Substitutions in a Minibinder Against a Streptomyces Sigma-70 Factor

The target was a DNA-directed RNA polymerase sigma-70 factor from Streptomyces.

Target sequence: MSRPMDNSQGFEDVYRRTYLPVLRFLRRRLPSTAAEDAAAEVFLVAWRNRHELRGKELPWLYGIARRVAANTVRSSDRAGRLDSIRAHHDGGTAPAAEDAVLYRLGAQGVLDRLPAQEQEVLLLVAWDGLSVRDAARVLGCSAGAFRVRMHRARRMLEAAVAADEMQISEVGLPVDGRTR

Starting binder sequence: MSDFEEFLKLFKEIKEKLENTGKSFGEVAEELGLLDNPEGYALAIAIFIYLIVYDPEYFKKLEDDDDDE

Each effect was derived by comparing predicted complexes, so structures and outcomes alike were computed rather than measured.

Step 1. The S24M mutant looked like a setback for predicted binding relative to the starting design. In the binder loop before helix 2, S24 had formed a hydrogen bond to the backbone of target W127. Methionine, which has no hydroxyl, lay against target G129 instead, and the binder shifted. A small polar side chain probably suited this exposed stretch of backbone better. The starting design remained the reference.

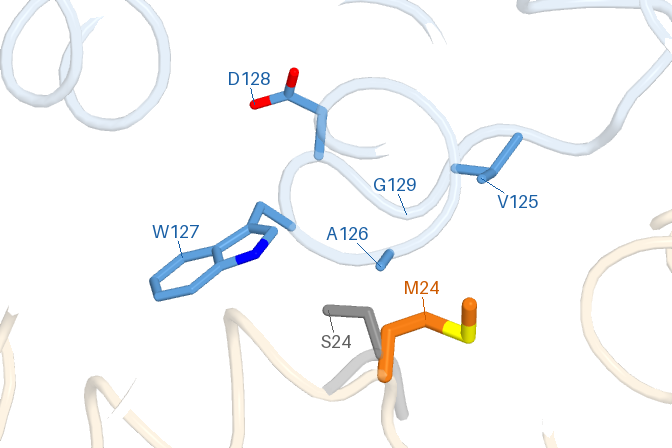
S24M beside target residues V125 to G129, with the old side chain in gray, the new one in orange and the target in blue. Only one of the repeated predictions is pictured each time, with dashes for its possible hydrogen bonds; some don't hold up in repeat predictions, and the text doesn't count them.

Step 2. The variant combining F4E and E69Q showed better predicted binding. In binder helix 1, F4 had rested on target G172, whereas E4 only grazed target P174. At the binder's C-terminus, Q69 gave up the faint contacts of E69 with target K56 and R133. Binder A42 newly met target R104. These small changes did not clearly explain the gain or show which substitution caused it. Both were carried forward in the new reference.

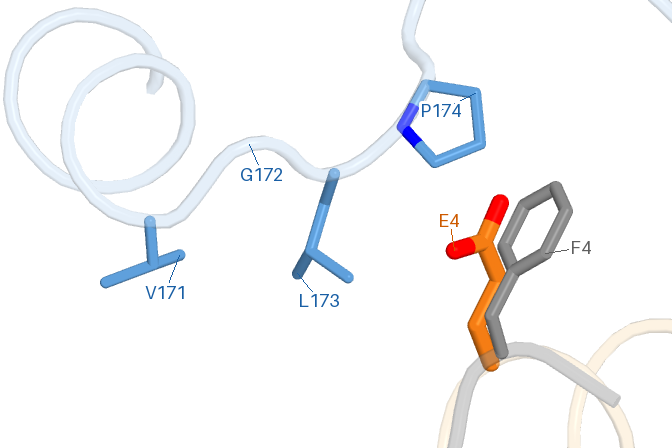
F4E beside target V171, G172, L173 and P174.

Step 3. Together, F25L and E39M seemed not to matter for predicted binding. In binder helix 2, leucine preserved both the main-chain hydrogen bond to target A126 and the packing against target W127, suggesting that an aromatic ring was dispensable. In helix 3, E39 had lacked a lasting contact, and methionine merely brushed target L102. Neither substitution was kept.

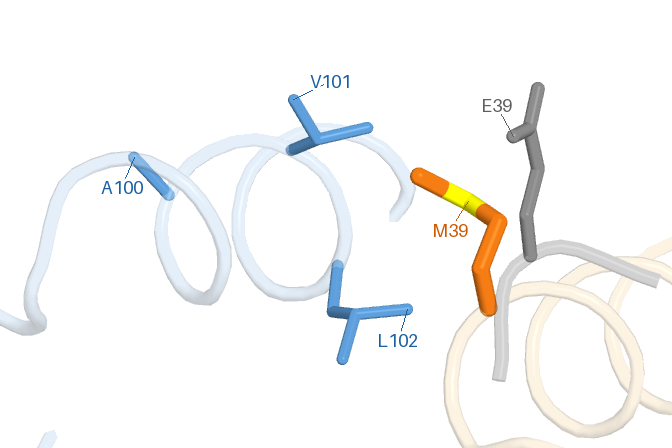
E39M beside target A100, V101 and L102.

Step 4. The mutant carrying K15L and E27K looked worse than the reference in the prediction. Position 15 in helix 1 stayed clear of the target with either residue. In helix 2, E27 had lightly touched target R24 and W127, and K27 retained only the touch on W127. Placing a positive charge near an arginine may have been unfavorable, although an indirect effect of K15L could not be excluded. The pair was discarded.

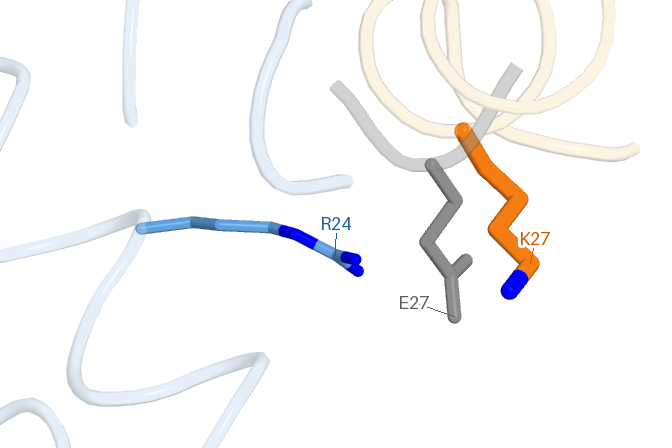
E27K beside target R24.

Step 5. The D65Q variant showed essentially unchanged predicted binding. In the binder's tail, D65 had lain against target S131 and shared a main-chain hydrogen bond with target V132. Glutamine, whose amide can donate hydrogen bonds, reached the backbone of target V125 and L130 instead, while binder E63 lost its backbone hydrogen bond to target R147. One polar arrangement apparently replaced another of similar value, and D65 was retained.

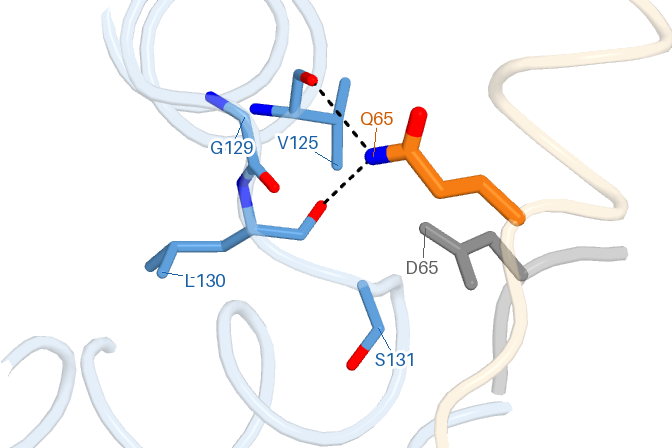
D65Q beside target V125, G129, L130 and S131.

Step 6. F59E seemed to hurt predicted binding. From binder helix 4, F59 had covered target M150, H151 and R154. Glutamate formed a salt bridge with R154 but no longer reached the other two, and binder F48 lost contact with target L122. The ion pair probably could not repay the loss of a broad nonpolar surface. The reference kept F59.

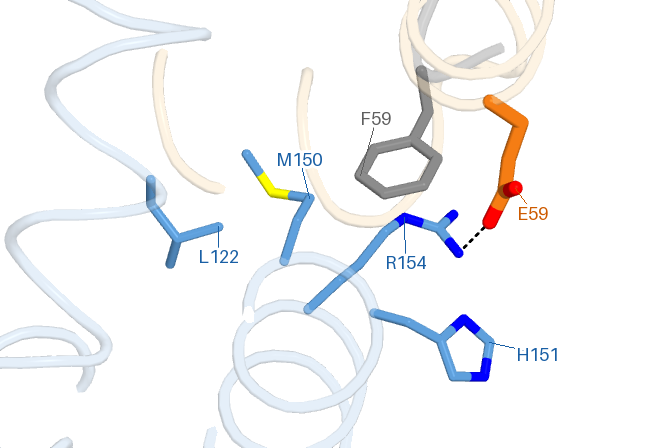
F59E beside target L122, M150, H151 and R154.

Step 7. The K12R mutant looked like a wash in the prediction. Neither lysine nor arginine at this helix 1 position made a persistent contact with the target, and the exchange conserved the positive charge, so little effect was to be expected. The reference stood.

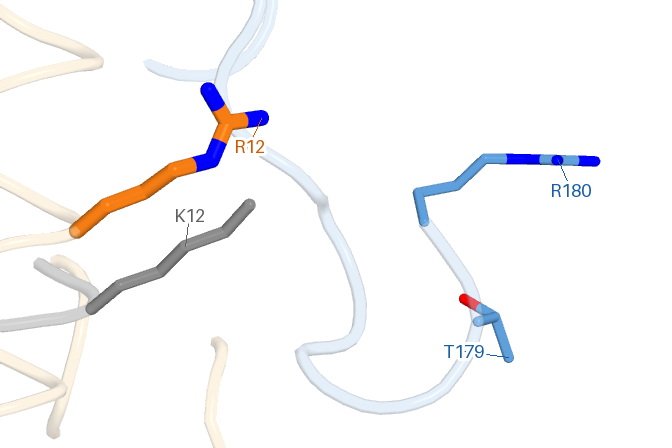
K12R with target T179 and R180.

Step 8. The variant with F11Y and Q69E showed about the same predicted binding as the reference. Neither ring at position 11 in helix 1 engaged the target consistently, and restoring E69 brought back its glancing contacts with target K56 and R133. This reversal hinted that F4E had mattered more than E69Q in step 2, although the accompanying F11Y prevented a clean comparison. Neither change was adopted.

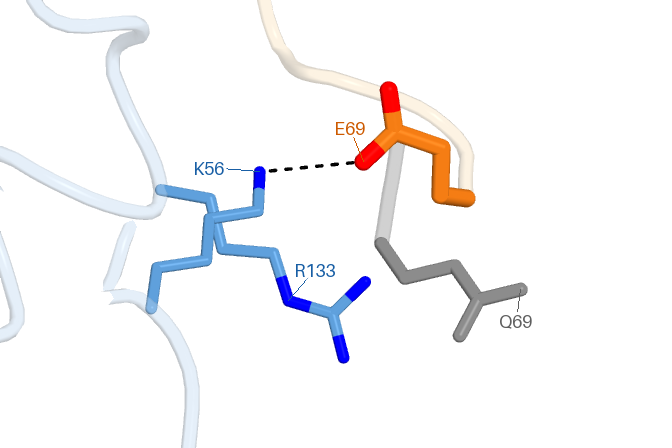
Q69E beside target K56 and R133.

Step 9. F48Y and Q69W together seemed to weaken predicted binding. In binder helix 3, F48 had nestled among target L122, L123, A126 and W127. Tyrosine kept these contacts and added hydrogen bonds to the backbone of L122 and L123. Burying a hydroxyl in this nonpolar site may have cost more than the bonds returned. W69, like Q69, had no stable partner on the target, but its share in the result was unknown. Both substitutions were dropped.

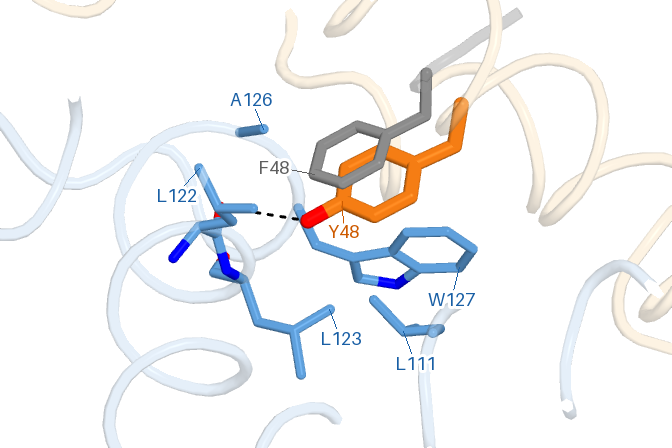
F48Y beside target L111, L122, L123, A126 and W127.

Step 10. The mutant combining I45M and L62N looked like a loss in predicted binding. In helix 3, methionine kept the contacts of I45 with target A107, L111 and W127 and added Q108. In helix 4, L62 had leaned on target A126, whereas asparagine turned to target V125 and hydrogen-bonded to its backbone. The binder shifted, losing the hydrogen bonds from its S24 to target W127 and from its F25 to target A126, although F25 gained one to W127. This rearrangement may have caused the decline, which could not be assigned to either substitution alone. The reference was unchanged.

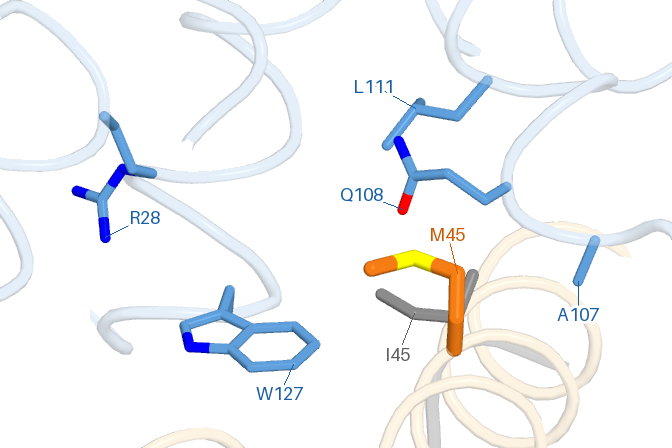
I45M beside target R28, A107, Q108, L111 and W127.

Step 11. The variant with G26S and I52K showed far poorer predicted binding. In the reference, G26 of helix 2 shared a main-chain hydrogen bond with target W127. I52 of helix 3 sat against target L122 and L157, with its backbone hydrogen-bonded to target R154. The variant could not be placed reliably on the target, so its contacts were unknown. Lysine may have brought a charge between the leucines and near the arginine, or serine may have crowded a close backbone approach. The pair was rejected.

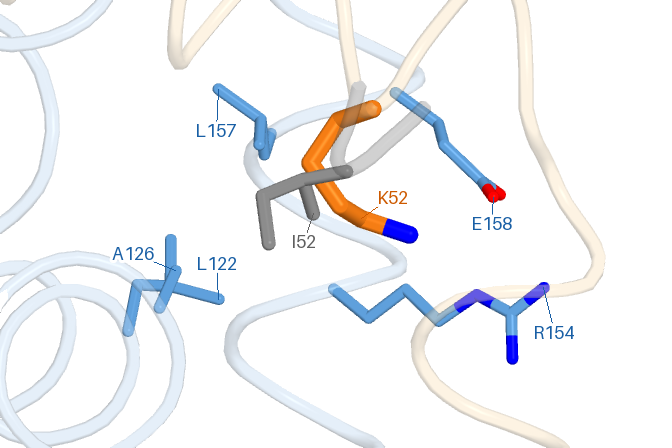
I52K with target L122, A126, R154, L157 and E158.

Step 12. F25S and I49M together seemed to make little difference to predicted binding. Serine lost the packing of F25 on target W127, but kept the main-chain hydrogen bond to target A126 and added a side-chain bond to that residue's backbone. In helix 3, methionine retained the contacts of I49 with target V110 and L157 while trading A107 for Q119 and L122. The binder shifted, and its D3 formed a salt bridge with target R104. Gains and losses may have offset each other, and neither substitution was kept.

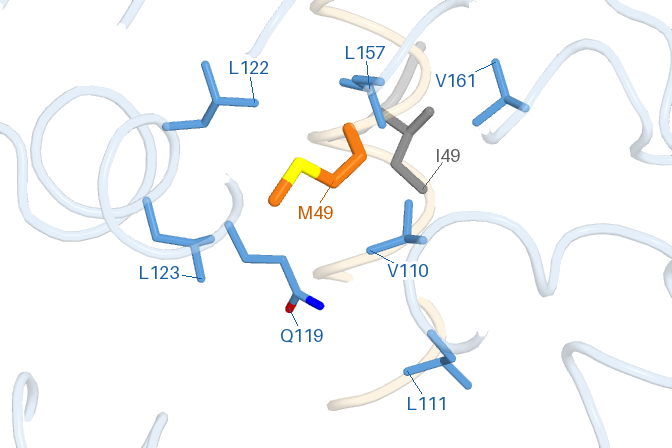
I49M beside target V110, L111, Q119, L122, L123, L157 and V161.

Step 13. The Y58L mutant looked like a setback for predicted binding. Y58 in helix 4 had only skimmed target A126, and leucine made no lasting contact. So small a loss did not explain the outcome, though the ring may have helped support the binder's own fold. Y58 stayed in the reference.

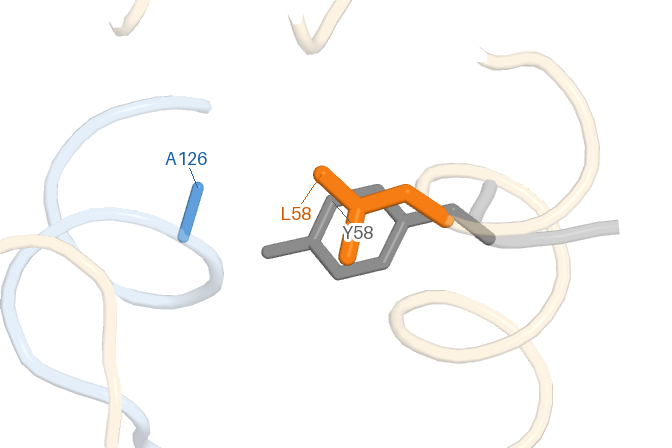
Y58L beside target A126.

Step 14. The F59W variant showed no clear change in predicted binding. Like F59, tryptophan covered target M150 and R154, but it exchanged H151 for L122, and binder V53 lost its backbone hydrogen bond to R154. Taken with F59E, this suggested that the site favored an aromatic face but gained nothing from a larger one. Phenylalanine was retained.

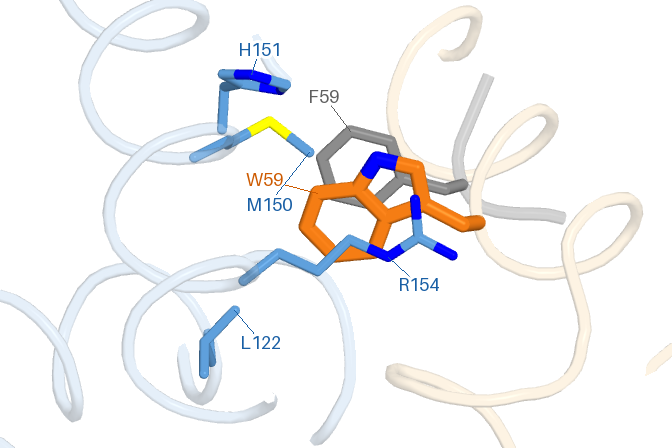
F59W beside target L122, M150, H151 and R154.

Step 15. P38L with A42I seemed to hurt predicted binding. Both lay early in binder helix 3. Position 38 had no regular contact before or after, while isoleucine at 42 met target L102 in place of R104. These contacts offered no clear explanation. Removing a proline from the helix start or adding a branched side chain may have disturbed the local structure. Neither was carried forward.

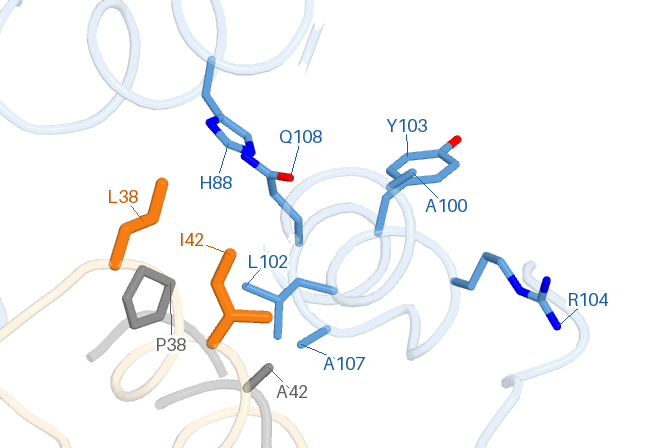
A42I and P38L with nearby target residues, including L102, Y103, R104 and A107.

Step 16. The I45D mutant looked like an improvement in predicted binding. I45 had occupied a nonpolar patch formed by target A107, L111 and W127. Aspartate gave up that packing and formed a salt bridge with target R28. Elsewhere, binder E4 paired with target R104, binder F7 met target L105, and binder E30 reached target L20. The gain probably came from engaging an arginine that neither isoleucine nor methionine could complement in charge, together with these more distant adjustments. This variant became the reference.

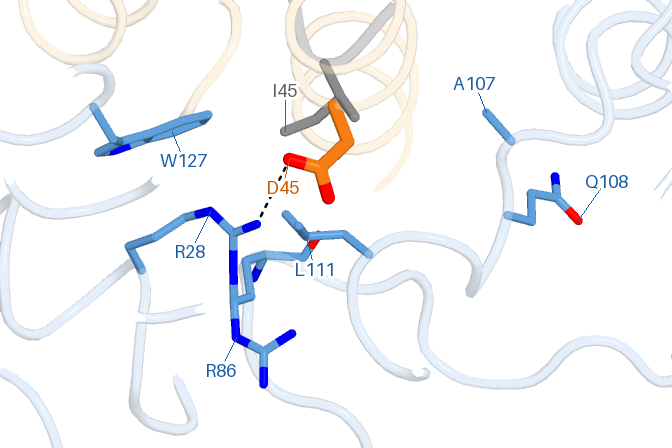
I45D beside target R28, R86, A107, Q108, L111 and W127.

The best design overall carried F4E, I45D and E69Q. It was predicted to bind better than the starting design, and its interface was modelled with confidence.

Final binder sequence: MSDEEEFLKLFKEIKEKLENTGKSFGEVAEELGLLDNPEGYALADAIFIYLIVYDPEYFKKLEDDDDDQ

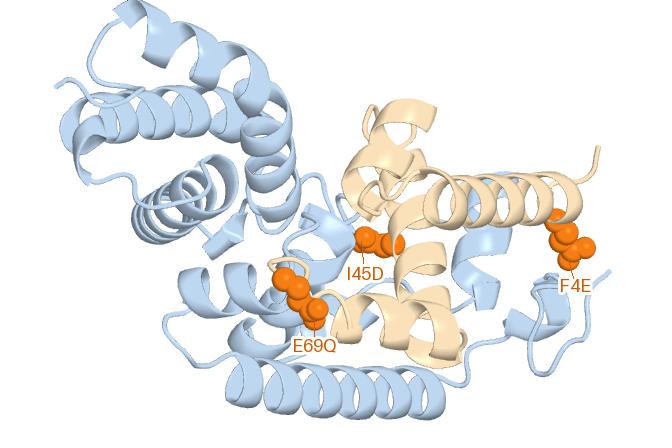
The whole final complex, with the target in pale blue, the binder in pale orange and the side chains that differ from the start as orange spheres.

The predictions favored a nonpolar center, with binder F48, I49 and I52 covering the target surface formed by V110, L111, L122, L123, A126, W127 and L157. An aromatic residue at binder position 59, either phenylalanine or tryptophan, suited target M150 and R154. In the final model, binder F7, L8, F11 and Y50 also gathered around target L173.

Beside this center, the predictions favored close contact with the backbone of target A126 and W127, supplied by a small hydrogen-bonding serine at binder position 24 and by the main chain of positions 25 and 26. The side chain at 25 appeared more forgiving. Acidic residues suited the surrounding arginines: binder D45 paired with target R28, E4 with R104, E30 with R24 and D66 with R147. Of these pairings, only that of D45 was introduced and tested by a single substitution.

The predictions disfavored methionine at binder position 24, leucine at 58 and glutamate at 59, the last despite its new salt bridge. On the weaker evidence of paired substitutions, they also argued against a hydroxyl on the ring at 48, lysine at 27 or 52, a polar residue at 62, and added bulk at 26 or at 38 and 42. Negative charge was favored where it could reach a target arginine while leaving F48, I52 and F59 in place.